User: What is the target, and where does the nanobody sit on it?

Advisor: It is a Pseudomonadota protein containing a lysozyme inhibitor LprI-like N-terminal domain, and the site lies mostly on helices. All structures and binding outcomes here are computed predictions, not measurements.

User: These are the sequences, numbered sequentially rather than by an antibody scheme.

Target: MIRTYLAAAFLALLPVPGLAQSCDGYTQLEMSFCAKDRWAVADDELNRLWRMVKPLADGQGHGAQLLQEQRDWLRRRDATCEPELSGGGSAAPMTYWFCMEEMTAARNTALRARLP

Starting nanobody: QVQLQESGGGLVQAGGSLRLSCTASGRTSGIFVIGWFRQAPGKDREFVAAITRRGGITDNAGSVKGRFTISRDNAKNTVYLQMNSLKPEDTAVYYCAAEELNSRTGRITLAYWGQGTQVTVSS

Predicted starting complex, target first:
């Protein structure tokens, strides 16, 4: 679960700073863990952007609208990616976390666009 | 180096449709996200839609939800923005942009922009 708050996000896994890990060449369990780590990187960036964007929107009088948009996005992310877990097979957690990473990266593009 | 070329802009009546194209060339292997942005005269640039390299994951601005659809054709290195039910408020220069991301931080390292294509919606 990723809920967007103004406070620093709790990281379920600490990414290894300075190392980008390819998810190739590992067992399905290891690839699933690797995919989750990639999502965590995107989620950390989302939280960083949020800390800058939300106060700007508050100052412009649009903070409540932005917060509602972010909550709707979280619901859409979960609705989009949770079916990957229902697909079965040993790859399902990996495809779920790649879906989560991609949704988050696209949202980060949207949030960056709100910075001056 | 990545170069982006937009096409498909023009003049259209309100309620009409246009499809914009953004063709990428050069070293595109590092591009993870491609997005459409627009800027009307005297206004800030606005995010419109983004699509990831895998092509199945998109995000759209609320102002165009249900009217605009982003898609891609990886064989042609082309991203499309289908714009339906156009309104005069959609009048703007539309830009595509490609983002390179640092895989360790998720931060943008480089952005490439097209030159833009004008969309004008008359009432």

The best design so far serves as the template. In CDR2, the binder's Ala50 grazes the target's Ala106 and Thr109. Does A50L hurt binding?

Advisor: Yes, predicted binding drops sharply, with no reliable pose. Leucine probably needs more room than this helix face allows.

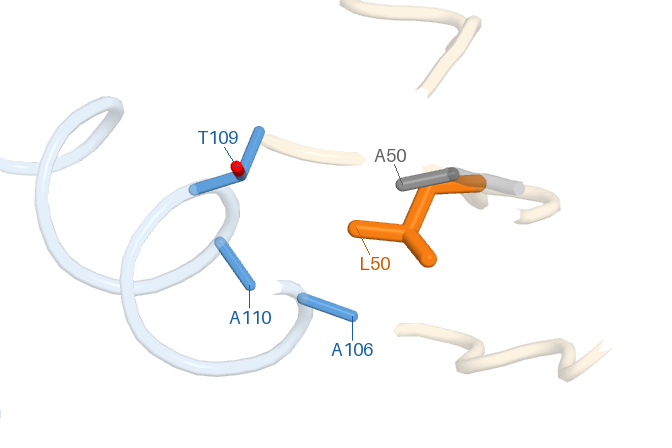
A50L near the target's Ala106, Thr109 and Ala110, with the old side chain gray, the new one orange and target residues blue. Only one of the repeated predictions is pictured each time, with dashes for its possible hydrogen bonds; the text counts only contacts that most of the models share.

User: CDR3's Ile108 rests against the target's Arg112. Identify the impact of I108V.

Advisor: Predicted binding strength increases, and this variant becomes the template. Valine keeps the same contact, so the gain has no obvious cause, though a smaller side chain may fit more easily.

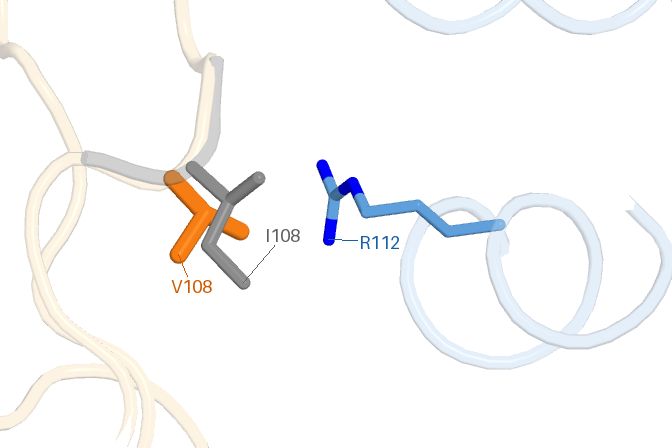
I108V beside the target's Arg112.

User: The binder's Arg107, in CDR3, forms a salt bridge with the target's Glu45 and lies against its like-charged Arg48. What's R107Y likely to do?

Advisor: Likely diminish binding greatly. No convincing pose emerges, plausibly because tyrosine has no positive charge to offer Glu45.

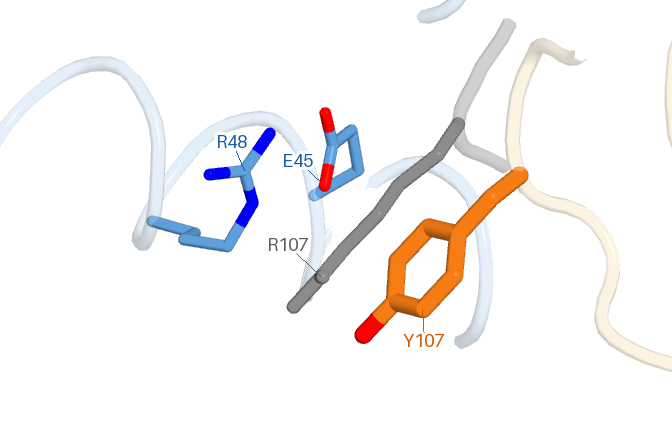
R107Y with the target's Glu45 and Arg48.

User: CDR1's Phe32 contacts the target's Glu101 and Ala105, while CDR3's Ser103 brushes its Gln21 and Val41. Should F32V/S103K be considered a gain-of-binding variant?

Advisor: Yes, it gains predicted binding and is the new template. Val32 meets the target's Glu102, Lys103 approaches its like-charged Arg38, and the binder's Arg54 leaves the target's Phe98. These contacts don't explain the gain, and neither mutation can be credited alone.

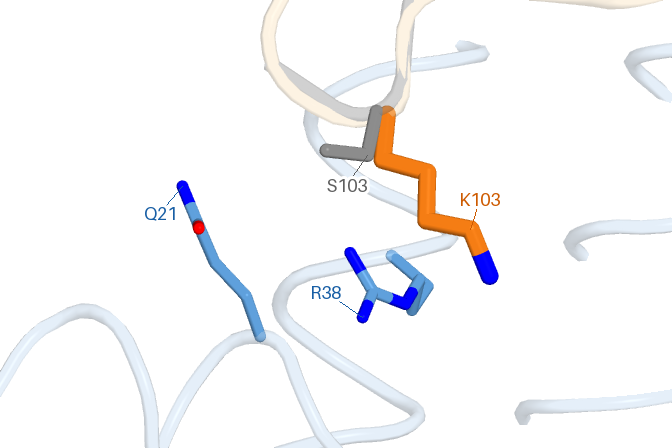
S103K near the target's Gln21 and Arg38.

User: CDR2's Thr52 hydrogen-bonds to the target's Glu102 and touches Met103, and the binder's Arg107 pairs with Glu45. Does T52I/R107K leave binding intact?

Advisor: No, it severely impairs predicted binding, leaving no dependable pose. Isoleucine lacks threonine's hydroxyl, and lysine keeps the charge but has less reach than arginine. Either could be responsible.

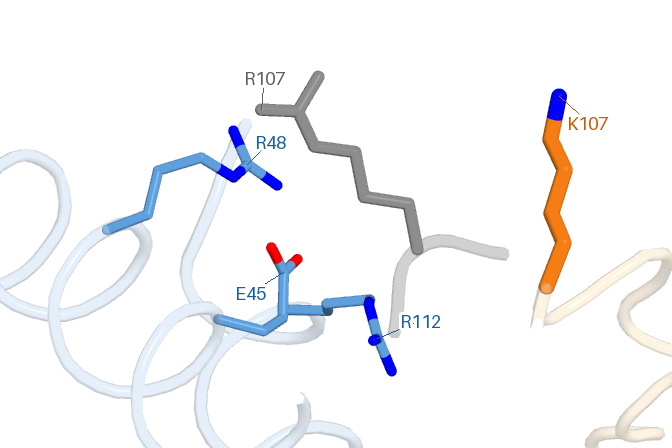
R107K with the target's Glu45, Arg48 and Arg112.

User: CDR1's Val33 sits on the target's Ala105 and Ala106. If the binder carried V33T/R107L, again replacing Glu45's partner, would binding get stronger?

Advisor: No, it is predicted to weaken greatly, with no settled pose. Leucine cannot form the salt bridge, and threonine brings a hydroxyl to a nonpolar patch, so both are suspects.

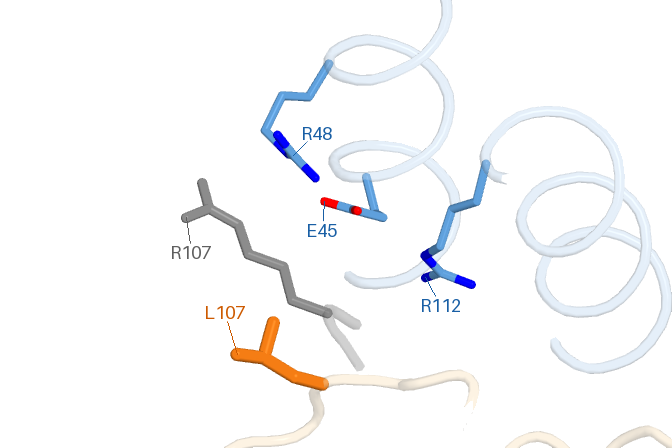
R107L with the target's Glu45, Arg48 and Arg112.

User: CDR2's Ile57 skims the target's Arg76 and Met103, and the binder's Val108 leans on the target's Arg112. Does I57E/V108L hurt binding?

Advisor: Yes, badly in the prediction, which finds no trustworthy pose. A charge near methionine may be unwelcome, or leucine may fit poorly against Arg112.

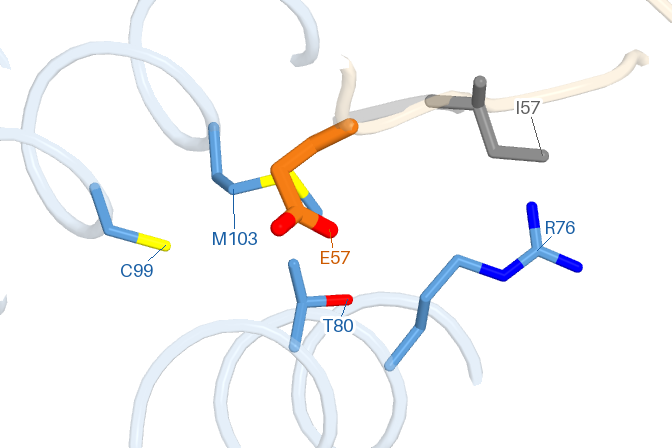
I57E among the target's Arg76, Thr80, Cys99 and Met103.

User: CDR2's Asp59 lightly touches the target's Arg76. CDR3's Glu99 hydrogen-bonds to the target's Thr109 and forms a salt bridge with Arg112. Identify the impact of D59E/E99Y.

Advisor: Predicted binding strength decreases steeply, and the pose is uncertain. Losing Glu99's charge seems the likelier cause, although the longer acid at 59 may contribute.

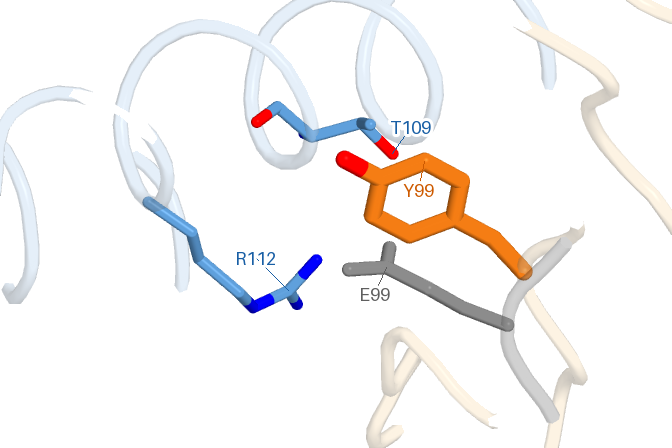
E99Y with the target's Thr109 and Arg112.

User: In CDR3, Leu101 grazes the target's Ala105 and Arg112, and Gly106 makes a backbone hydrogen bond to that arginine. What's L101M/G106L likely to do?

Advisor: Likely diminish binding greatly, with no credible pose. Glycine permits backbone shapes that leucine resists, so the loop may be distorted, though methionine's part is unresolved.

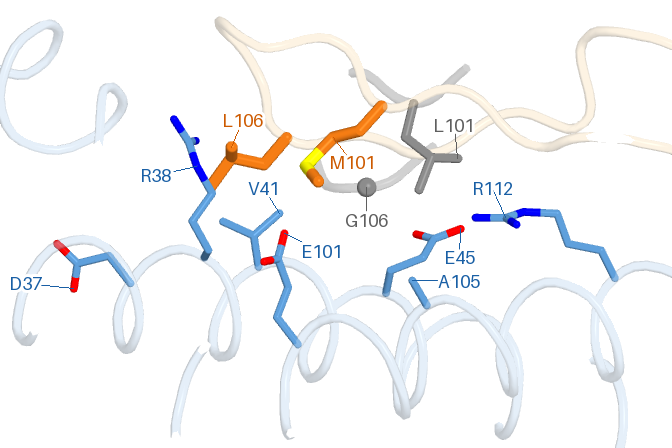
L101M/G106L near the target's Arg38, Val41, Glu45, Ala105 and Arg112.

User: The binder's Arg107 still meets the target's Glu45 and Arg48. On the current template, should R107Y be considered a gain-of-binding variant?

Advisor: No, it again loses much of its predicted binding and has no reliable pose. The mutations adopted since apparently don't make the salt bridge dispensable.

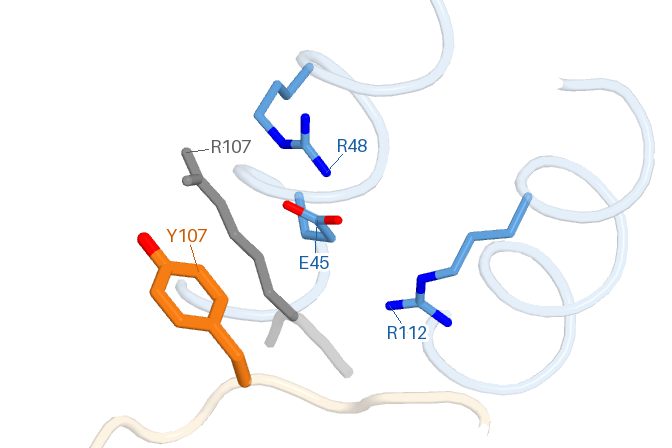
R107Y with the target's Glu45, Arg48 and Arg112.

User: The binder's Val33 covers the target's Ala105 and Ala106. Does V33A leave binding intact?

Advisor: No, predicted binding is heavily impaired, and no clear pose remains. The target's small alanines probably need valine's nonpolar bulk to close the gap.

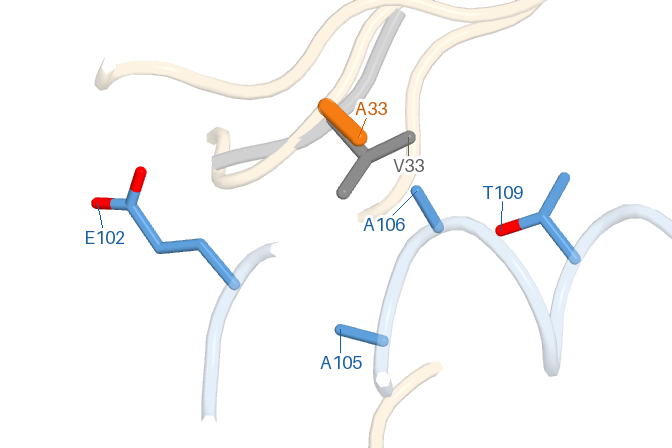
V33A near the target's Glu102, Ala105, Ala106 and Thr109.

User: The binder's Gly106 bonds through its backbone to the target's Arg112. If it carried G106K, would binding get stronger?

Advisor: No, it is expected to weaken sharply, without a convincing pose. Alongside the leucine variant, this suggests the loop needs glycine's flexibility or small size.

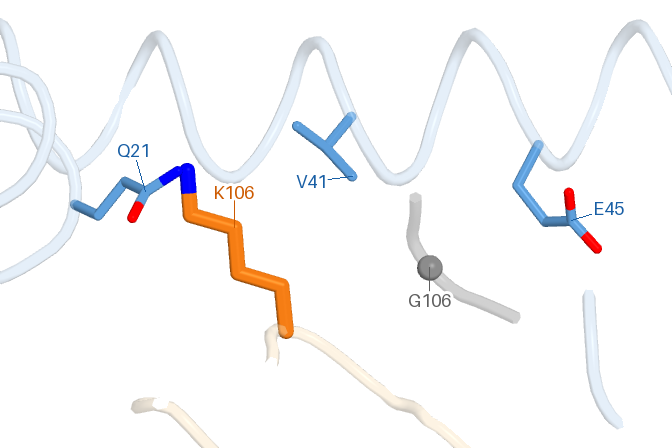
G106K near the target's Gln21, Val41 and Glu45.

User: In CDR3, Lys103 lies near the target's Arg38, and Arg104 just reaches its Val41. Does K103R/R104A hurt binding?

Advisor: Yes, predicted binding falls a long way. Arg103 forms salt bridges with the target's Glu101 and Glu102, touches Phe98 and makes a backbone hydrogen bond with Arg38. Ala104 grazes the target's Gln21, Ser22 and Arg38. However, the binder's Arg107 loses Glu45 and Arg48, which may outweigh the new contacts.

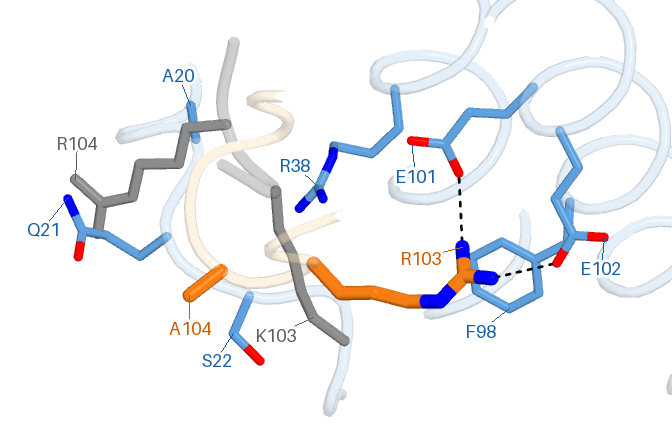
K103R/R104A near the target's Gln21, Arg38, Phe98, Glu101 and Glu102.

User: The binder's Thr52 hydrogen-bonds to the target's Glu102, and its Lys103 neighbours the target's Arg38. Identify the impact of T52N/K103Y.

Advisor: Predicted binding strength decreases greatly, with no dependable pose. Asparagine can donate a hydrogen bond but perhaps not with threonine's geometry, and the bulky tyrosine could equally be at fault.

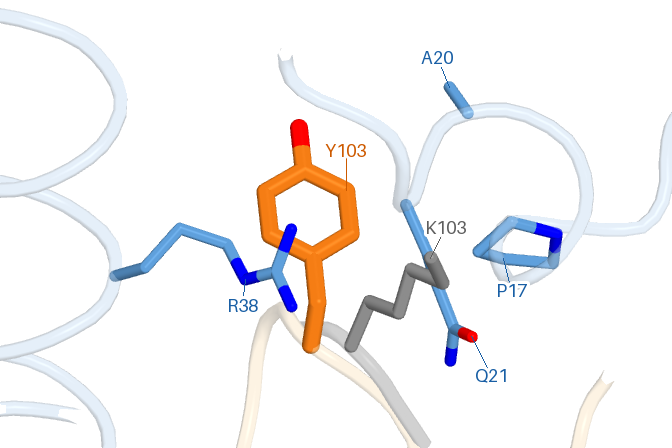
K103Y near the target's Pro17, Ala20, Gln21 and Arg38.

User: The binder's Ile57 makes only glancing contact with the target's Arg76 and Met103. What's I57F likely to do?

Advisor: Likely enhance binding, and this variant becomes the template. Phe57 nestles against the target's Thr80, Cys99, Glu102 and Met103, so the ring probably fills space that isoleucine leaves empty. The binder's Val33 and Ala50 also settle onto the target's Thr109, while a few other contacts lapse.

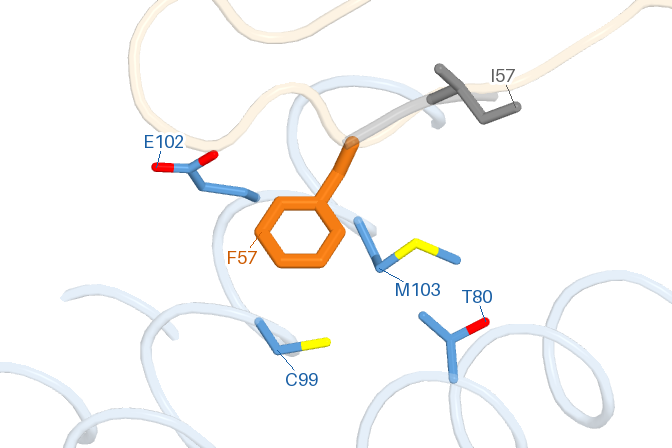
I57F among the target's Thr80, Cys99, Glu102 and Met103.

User: The binder's Leu101 brushes the target's Ala105 and Arg112. Should L101F be considered a gain-of-binding variant?

Advisor: No, the predicted loss is large, and no firm pose emerges. Such light contacts explain little, but leucine's shape may help organize CDR3.

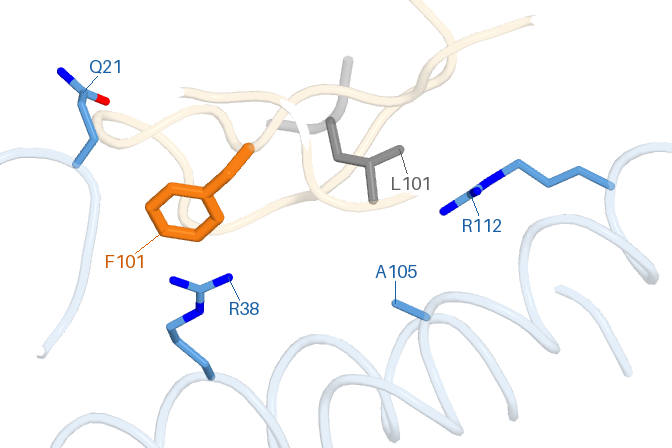
L101F near the target's Gln21, Arg38, Ala105 and Arg112.

User: CDR2's Gly56 only skims the target's Glu102. Does G56N leave binding intact?

Advisor: No, it strongly impairs predicted binding. Asn56 makes the same faint contact, but the binder's Gly55 loses its backbone hydrogen bond to Glu102. The loop probably shifts, and new packing by the binder's Phe47 and Arg54 doesn't compensate.

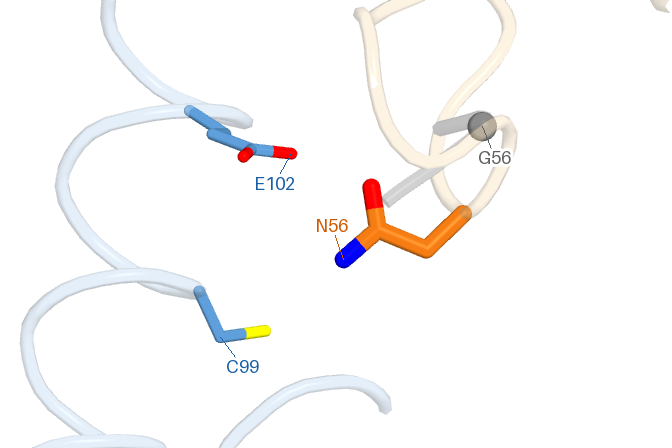
G56N near the target's Cys99 and Glu102.

User: CDR2's Thr58 makes a backbone hydrogen bond to the target's Arg76. If the binder carried T58E, would binding get stronger?

Advisor: No, it is predicted to weaken greatly, even though Glu58 forms salt bridges with the target's Arg76 and Arg107. The backbone bond to Arg76 goes, as do the binder's Gly55 bond to Glu102 and its Phe37 contact with Ala113. The binder's Arg54 picks up Glu102, but the rearrangement seems to cost more than it returns.

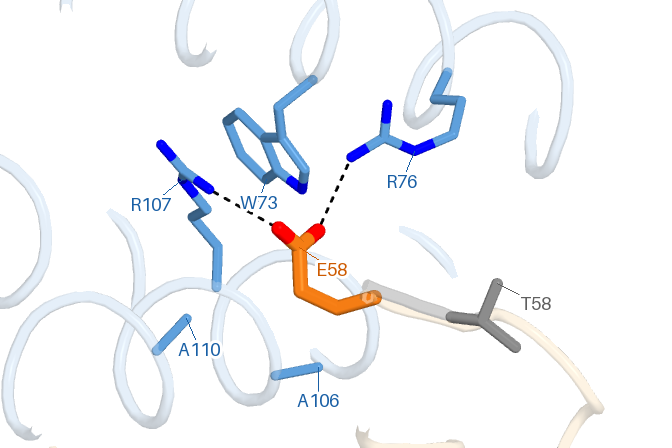
T58E near the target's Trp73, Arg76, Ala106, Arg107 and Ala110.

User: The binder's Gly55 bonds through its backbone to the target's Glu102, and its Val108 rests on the target's Arg112. Does G55R/V108F hurt binding?

Advisor: Yes, predicted binding suffers heavily, with no reliable pose. Arginine may disturb the CDR2 turn, or phenylalanine may crowd Arg112.

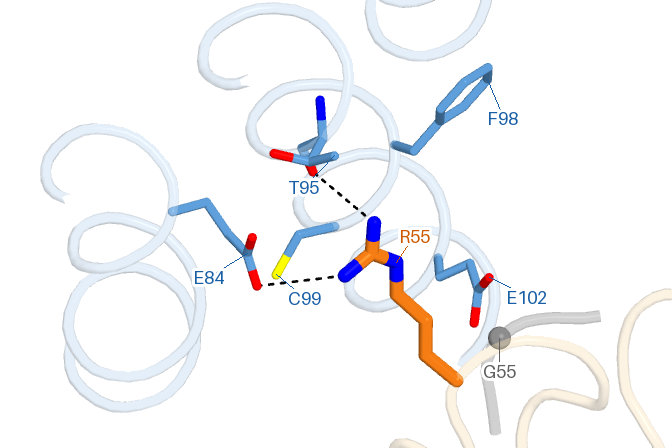
G55R near the target's Glu84, Thr95, Phe98, Cys99 and Glu102.

User: Which design is best overall?

Advisor: The one carrying F32V/I57F/S103K/I108V. Its predicted binding is far better than the starting design's, and its interface is modelled with confidence.

Final sequence: QVQLQESGGGLVQAGGSLRLSCTASGRTSGIVVIGWFRQAPGKDREFVAAITRRGGFTDNAGSVKGRFTISRDNAKNTVYLQMNSLKPEDTAVYYCAAEELNKRTGRVTLAYWGQGTQVTVSS

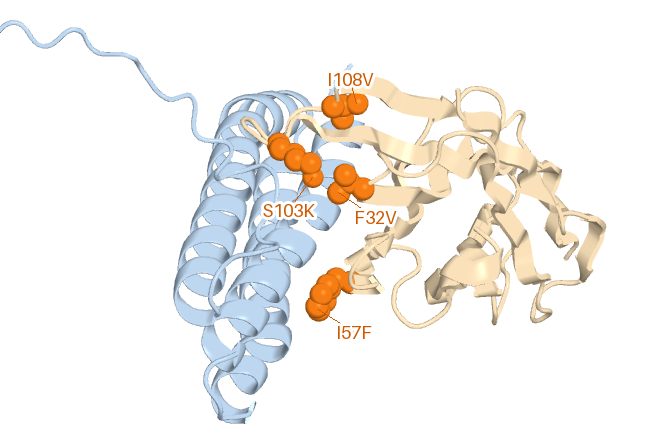
The final complex, with the target pale blue, the binder pale orange and the side chains that differ from the start as orange spheres.

User: What does this target want from a binder?

Advisor: The predictions favor nonpolar side chains sized to the surface. An aromatic ring at binder position 57 suits the patch around the target's Cys99 and Met103. The binder's Val33 and Ala50, with framework Phe37 and Phe47, cover the target's helix from Ala105 to Ala113, and its Val108 fits against the target's Arg112. Val32 and Lys103 are supported only as a pair.

They also favor polar anchors around that packing: the binder's Arg107 for the target's Glu45, Glu99 for Thr109 and Arg112, Thr52 and the Gly55 backbone for Glu102, and Asp59 for the target's Arg76 and Arg107. Of these, the binder's Arg107 has the clearest support.

They argue against enlarging binder positions 50 or 101, shrinking Val33 and replacing Gly56 or Gly106, and less directly against bulk at 108. Extra salt bridges are also best avoided when they come at the cost of existing anchors.